User: A glutamine sits on a strand in the middle of this site, on an Hsp20/alpha crystallin family protein from Halobacteriales. How does the nanobody meet it?

Target: MTIREIGRSVGSAVLQRVGRAASKVQESKPLPVDLLESDDAYLVVFDAPGATGSDVQVRYAEGAVHVRIDRFRDYYEGFEMLFPGRGLSLDGKADLPTDAVVDANEASATLTEHGTLRVRVPKRAEEKGESDSVSAEA

Starting nanobody: QGQLVESGGGLVQPGGSLRLSCADAGDGFSDYDMAWYRQAPGKERELVARISDSNFKLYADFVKGRFTISRDNAKSTLYLQMNSLKPEDTAMYYCARNKWGRPRDTYWGQGTRVTVSA

Modelled complex:
């Protein structure tokens, strides 16, 4: 082993450690999320890059949509990992408005091929008929 | 435990419907995420749908409203209603069970075959 090969080996170990630290930082941050609202539903949109459906769990609890992603690094033939910087165990949470009244049993999600997780949470129909007929004040 | 038993598979014509069932004889069915996966010849196993312990549903994009996952916790049974079946839906369909926070730590059933052909 030459001096150059030893130097390269030490540098590679440092890059791998820095990469794993970056990965852990990403894993400690919630997934980026948008919250949208329509007349009949909330839509929550999470970033879910590099995830397949088998990597993803979604549930509704305590007034919030919760997402868990466990993804893998693919194997790339002929390549060596120098900087493993992508987080693998990712979490997301979106609190709905505190006054939201939802039908969580009818909620659903779709993971797009572009790495977006779209979560639709329908609103429960409450007094809408009564509100429409006389809600011209205040 | 090998206690997930799928049924309801079979041969069906394009445009037809099937209802898959998965009976879980194990304890604590209501506490698990339940899922249907499928594997066509020469392809990797892929998620079709998942239903959480809180009845929250995740569908693969290819489902496009054609399939409905549901569960009956009193009967410890998972269902998949498949409508508008296409030849590309031909696969072995597997029932699966996961704990929250471990979407890759899956307990598998034995599978039921679905064939969609004229």
């Amino acid at each position: 082993m030459t001096i150059r090969e030893i130097g390269r080996s030490v540098g590679s170990a440092v890059l791998q450690r820095v990469g794993r630290a970056a990965s852990k930082v990403q894993e400690s941050k919630p997934l980026p999320v948008d919250l949208l609202e329509s007349d009949d539903a909330y839509l929550v949109v999470f970033d879910a890059p590099g995830a397949t459906g088998s990597d993803v769990q979604v549930r509704y609890a305590e007034g919030a949509v919760h997402v868990r992603i466990d993804r893998f690094r693919d194997y790339y033939e002929g390549f060596e990992m120098l900087f493993p910087g992508r987080g693998l165990s990712l979490d997301g949470k979106a609190d709905l408005p505190t006054d939201a009244v939802v039908d969580a049993n009818e909620a659903s999600a779709t993971l797009t091929e572009h790495g977006t997780l779209r979560v639709r949470v329908p609103k429960r129909a409450e007094e809408k008929g009564e509100s429409d007929s006389v809600s011209a004040e205040a | 435990q090998g206690q997930l038993v799928e049924s309801g598979g079979g041969l069906v014509q394009p445009g037809g419907s099937l209802r898959l069932s998965c009976a879980d004889a194990g304890d604590g069915f209501s506490d698990y995420d339940m899922a249907w996966y499928r594997q066509a010849p020469g392809k990797e196993r892929e998620l079709v749908a998942r239903i959480s312990d809180s009845n929250f549903k995740l569908y693969a994009d290819f489902v496009k409203g054609r399939f409905t996952i549901s569960r009956d916790n009193a009967k410890s049974t998972l269902y998949l209603q498949m409508n508008s079946l296409k030849p590309e839906d031909t696969a072995m369909y597997y029932c699966a069970r996961n704990k929250w926070g471990r979407p890759r730590d899956t307990y598998w059933g034995q599978g039921t075959r679905v064939t969609v052909s004229a």

Reply: Target Gln57 hydrogen-bonds with binder Asp33 and the CDR3 backbone, while CDR2 pairs with the backbone of target Ala107 and Ala109. Numbering is sequential along each chain, not an antibody scheme. All structures and binding effects here are computed, with no experimental test.

User: The first design is p.Asp53Trp/p.Lys99Gln. Binder Asp53 grazes target Arg59, and the Lys99 backbone bonds to target Gln57. What happens?

Reply: The pair is predicted to be damaging. Both contacts persist, while binder Asp61 leaves target Thr110. Neither substitution can be singled out, and the starting nanobody remains the parent, the best design so far.

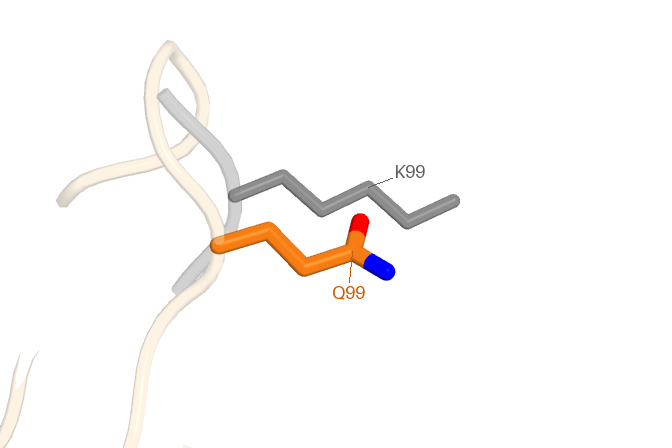
The p.Lys99Gln substitution, old side chain gray and new orange, with no target residue (blue elsewhere) near enough to draw. Dashes in these pictures mark polar contacts in a single prediction; a bond that most other predictions lack is treated as absent in the text.

User: What about p.Pro103Leu? This CDR3 proline rests against target Asp55, Gln57 and Asp70.

Reply: It is predicted to be advantageous and enters the parent. Leucine meets target Asp55, Val56 and Gln57, and binder Arg104 gains a hydrogen bond to the target's Arg71 backbone. Greater reach or a freer backbone may help the loop settle.

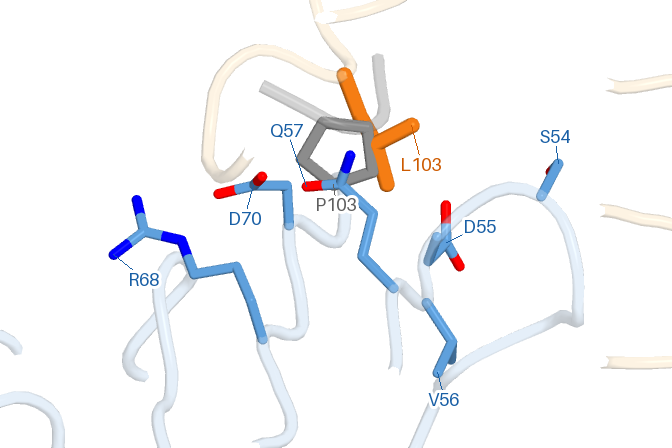
The p.Pro103Leu substitution beside target Asp55, Val56, Gln57 and Asp70.

User: And p.Lys99Leu/p.Gly101Lys? Both original residues bond to target Gln57 through their backbones.

Reply: This design is predicted to be advantageous, so both carry forward. Those bonds remain, and binder Lys101 forms a salt bridge with target Asp91 while lying against target Arg68. The bridge may outweigh that nearby positive charge and lost CDR2 contacts with target Arg59 and Tyr60, though neither substitution is tested alone.

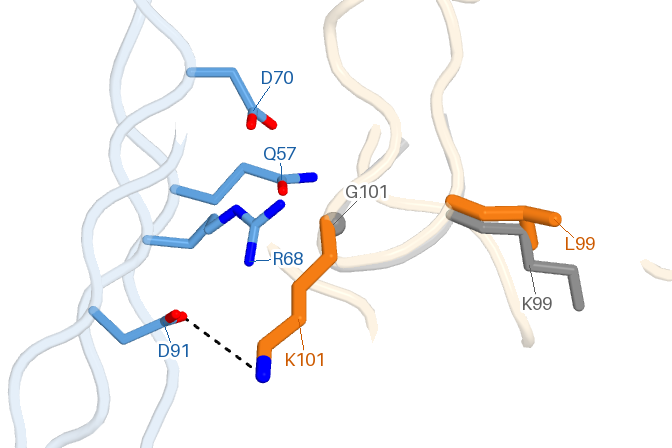
The p.Lys99Leu/p.Gly101Lys pair with target Gln57, Arg68, Asp70 and Asp91.

User: Next is p.Leu58Phe/p.Arg102Tyr. Binder Leu58 contacts target Val56, Ala109 and Thr110; binder Arg102 skims target Gln57 and Asp70.

Reply: Together they are predicted to be damaging. Phenylalanine additionally reaches target Gly53, Leu111 and Leu117, and tyrosine only brushes Gln57. However, binder Arg50 loses its bond to target Gly53, and binder Leu103 leaves target Val56. The larger ring may displace its neighbors, but either substitution could be responsible.

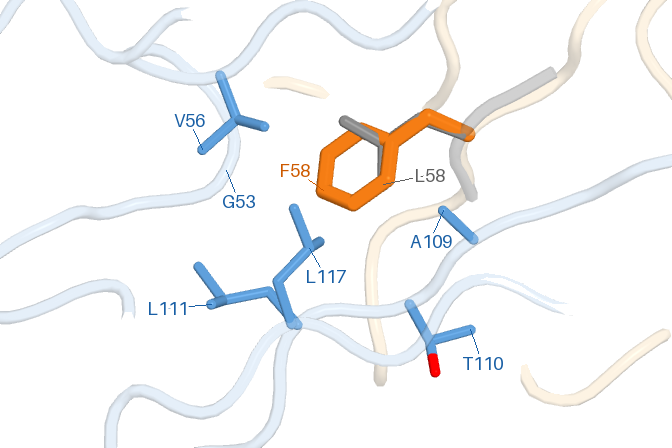
The p.Leu58Phe substitution among target Gly53, Val56, Ala109, Leu111 and Leu117.

User: How does p.Leu103Phe fare? The parent's leucine lies against target Asp55, Val56, Gln57 and Asp70.

Reply: It is predicted to be severely damaging. Phenylalanine touches the same residues, while binder Arg50 gains contact with target Gln57 and loses its bond to Gly53. The ring may be too bulky, but the contacts hardly explain so large an effect.

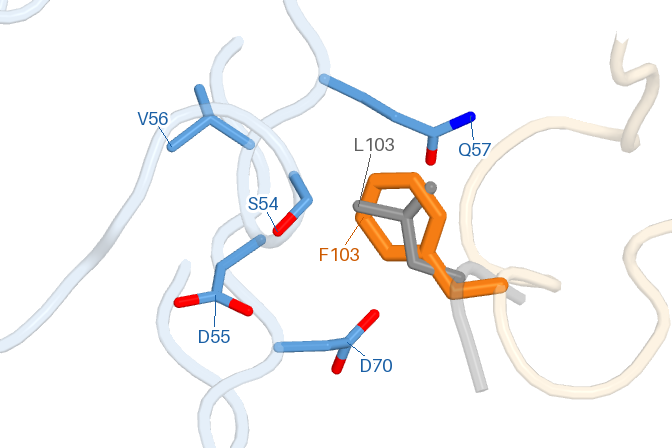
The p.Leu103Phe substitution beside target Asp55, Val56, Gln57 and Asp70.

User: What of p.Tyr59Ser/p.Leu103Phe? It replaces that same leucine and binder Tyr59, whose backbone pairs with target Ala109.

Reply: The combination is predicted to be strongly damaging. Serine has no stable target contact, suggesting weakened strand pairing, while phenylalanine keeps leucine's partners. Since p.Leu103Phe is costly alone, serine's share is unclear.

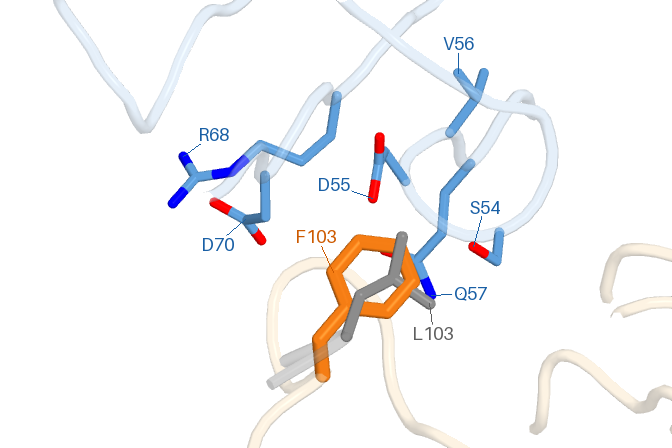
The p.Leu103Phe substitution with target Asp55, Gln57, Arg68 and Asp70.

User: And p.Arg104His? This CDR3 arginine bonds to the target's Arg71 backbone and leans on its Phe72.

Reply: Histidine is predicted to be tolerated, with essentially no change, and the parent stays. It makes no lasting target contact, so arginine's interactions probably contribute little.

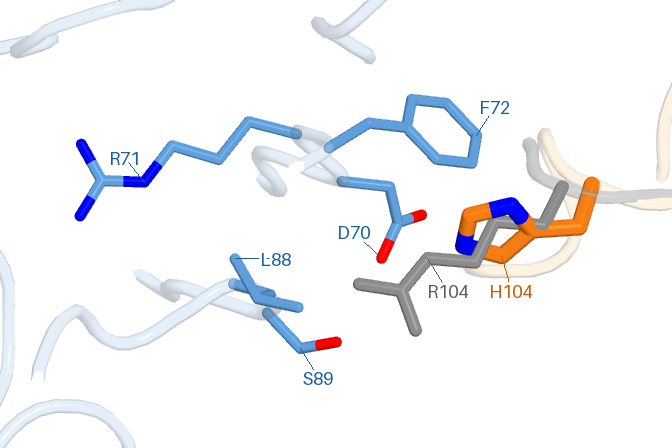
The p.Arg104His substitution near target Asp70, Arg71 and Phe72.

User: What does p.Trp100Pro do? The CDR3 tryptophan spans target Gln57 through Arg59 and His66 through Arg68.

Reply: The predicted effect is severely damaging. Proline merely grazes target Gln57, and binder Leu99 loses its backbone bond there. New framework and CDR2 contacts apparently cannot replace a broad ring covering two strands, and proline may also distort the loop.

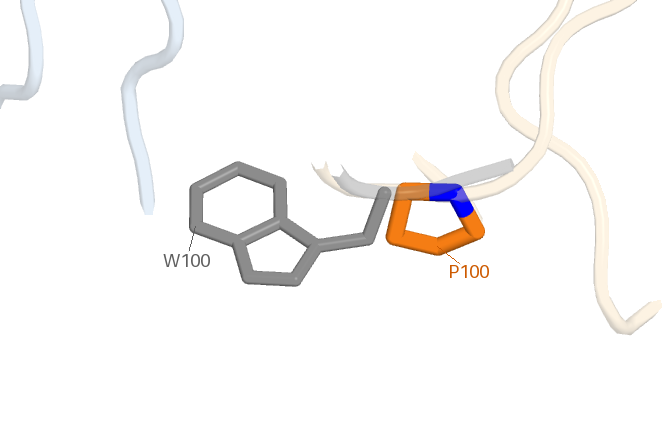
The p.Trp100Pro substitution, with the old binder overlaid on the new pose and no target residue near enough to draw.

User: Back in CDR2, what about p.Leu58Arg? Leucine sits against target Val56, Ala109 and Thr110.

Reply: Arginine is predicted to be highly damaging. No reliable binding pose emerges, plausibly because a long, charged side chain suits this largely nonpolar patch poorly.

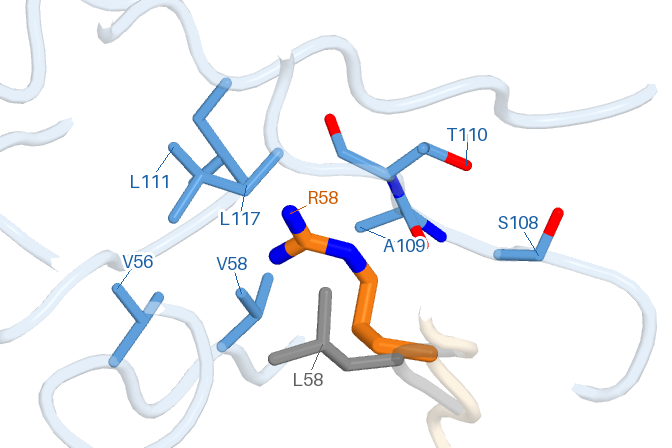
The p.Leu58Arg variant overlaid on the parent's pose, near target Val56, Ala109, Thr110 and Leu117.

User: Consider p.Phe56Leu. This CDR2 ring touches target Val58, Arg59, Tyr60, Ala107, Ser108 and Val119.

Reply: Leucine is predicted to be advantageous and joins the parent. It gives up target Tyr60 and Val119 but keeps the others. Binder Ser52 regains target Arg59, and binder Ser54 contacts target Tyr60 and bonds to its backbone. A smaller hydrophobic residue may let CDR2 sit closer.

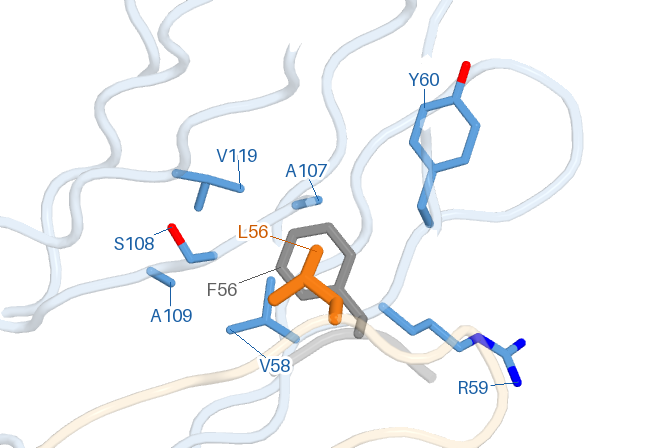
The p.Phe56Leu substitution among target Val58, Arg59, Tyr60, Ala107 and Ser108.

User: Then p.Arg50Lys/p.Leu56Asp? Binder Arg50 bonds to the target's Val56 backbone, and binder Leu56 contacts target Val58, Arg59, Ala107 and Ser108.

Reply: This pair is predicted to be very damaging, and the nanobody cannot be placed with confidence. Burying aspartate's charge could be costly, as could losing arginine's hydrogen-bonding geometry; the two cannot be separated here.

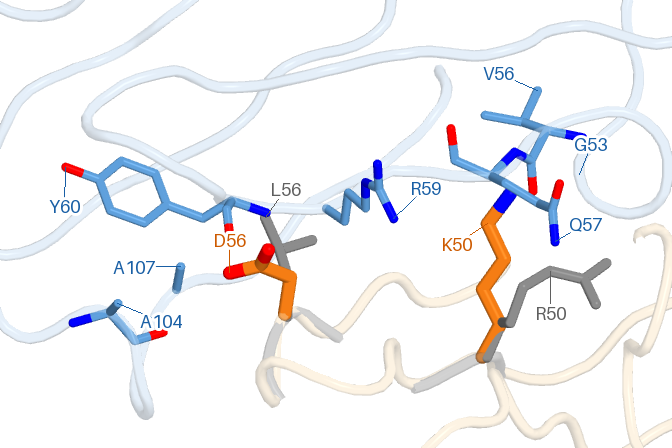
The p.Arg50Lys/p.Leu56Asp variant overlaid on the parent's pose, near target Val56, Arg59, Tyr60 and Ala107.

User: How about p.Ser52Thr? That CDR2 serine touches target Arg59.

Reply: It is predicted to be damaging. Threonine keeps the contact, but binder Ser54 loses target Tyr60, and binder Leu56 loses target Ser108. The added methyl group may nudge the loop outward.

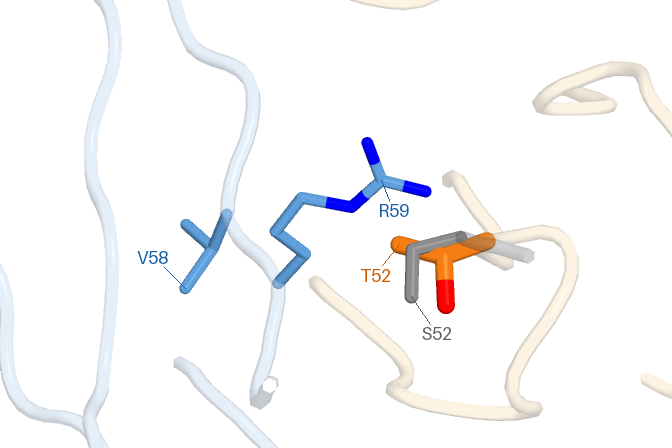
The p.Ser52Thr substitution beside target Val58 and Arg59.

User: And p.Arg104Asn, replacing the arginine that meets target Arg71 and Phe72?

Reply: Asparagine is predicted to be tolerated and about neutral, leaving the parent unchanged. Like histidine, it holds no steady contact, again suggesting a peripheral position.

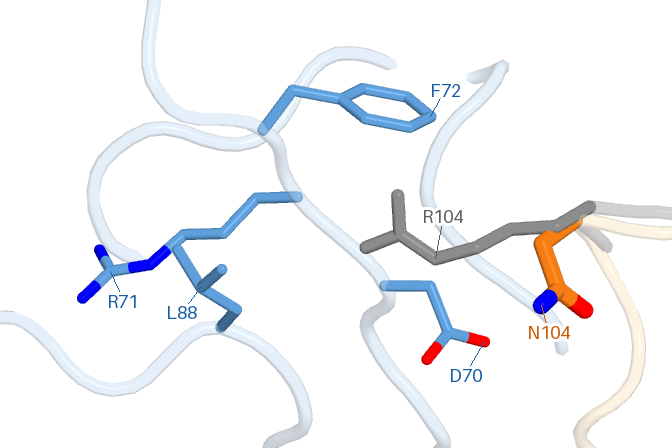
The p.Arg104Asn substitution near target Asp70, Arg71 and Phe72.

User: What follows from p.Leu103Asp? In this parent, leucine contacts target Asp55, Val56 and Gln57.

Reply: A damaging effect is predicted. Aspartate loses that packing and sits near target Asp70, where the negative charges probably repel. Binder Ser54 also stops packing against target Tyr60.

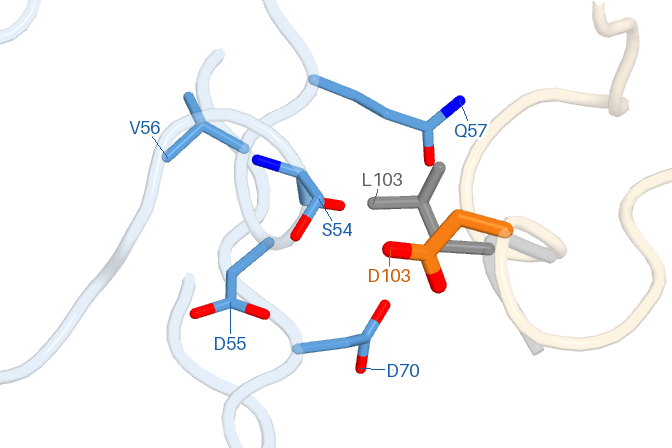
The p.Leu103Asp substitution with target Asp55, Val56, Gln57 and Asp70.

User: And p.Ser52Glu, at the serine beside target Arg59?

Reply: Glutamate is predicted to be severely damaging. No dependable pose results, despite the opposite charge nearby. Together with the threonine result, this suggests there is little room here.

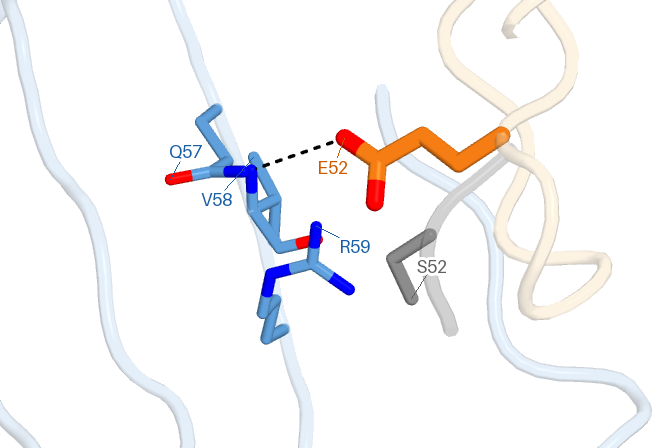
The p.Ser52Glu variant overlaid on the parent's pose, beside target Gln57, Val58 and Arg59.

User: Which design is best overall?

Reply: The one carrying p.Phe56Leu/p.Lys99Leu/p.Gly101Lys/p.Pro103Leu. That set is predicted to be highly advantageous over the start, with a confidently modeled interface.

Final nanobody: QGQLVESGGGLVQPGGSLRLSCADAGDGFSDYDMAWYRQAPGKERELVARISDSNLKLYADFVKGRFTISRDNAKSTLYLQMNSLKPEDTAMYYCARNLWKRLRDTYWGQGTRVTVSA

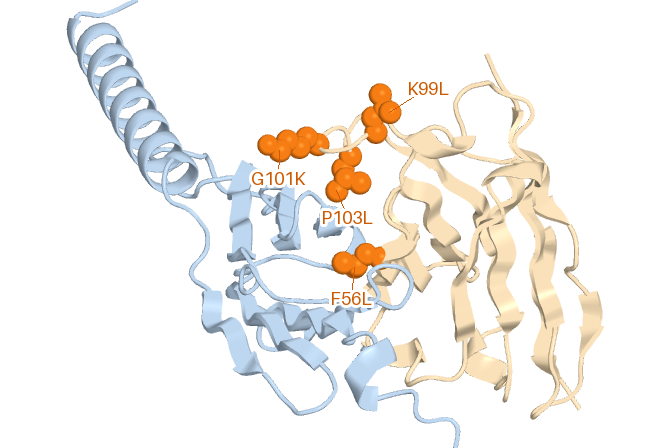
The whole final complex, target pale blue and binder pale orange, with side chains that differ from the start as orange spheres.

User: What does this target want from a binder?

Reply: The predictions favor hydrogen bonds to target Gln57 and backbone pairing with target Ala107 and Ala109, surrounded by well-sized hydrophobic side chains. In the binder's CDR2, that means leucines at 56 and 58 and a small serine at 52, with Arg50 and Tyr59 retained, though neither is changed alone. In CDR3, they favor broad Trp100, aliphatic Leu103, and the Leu99 and Lys101 pair, whose lysine reaches target Asp91. Binder position 104 appears permissive.

They disfavor proline at binder position 100, phenylalanine or aspartate at 103, larger residues at 52, and charge at 58 or possibly 56. Fit appears to matter more than touching additional target residues.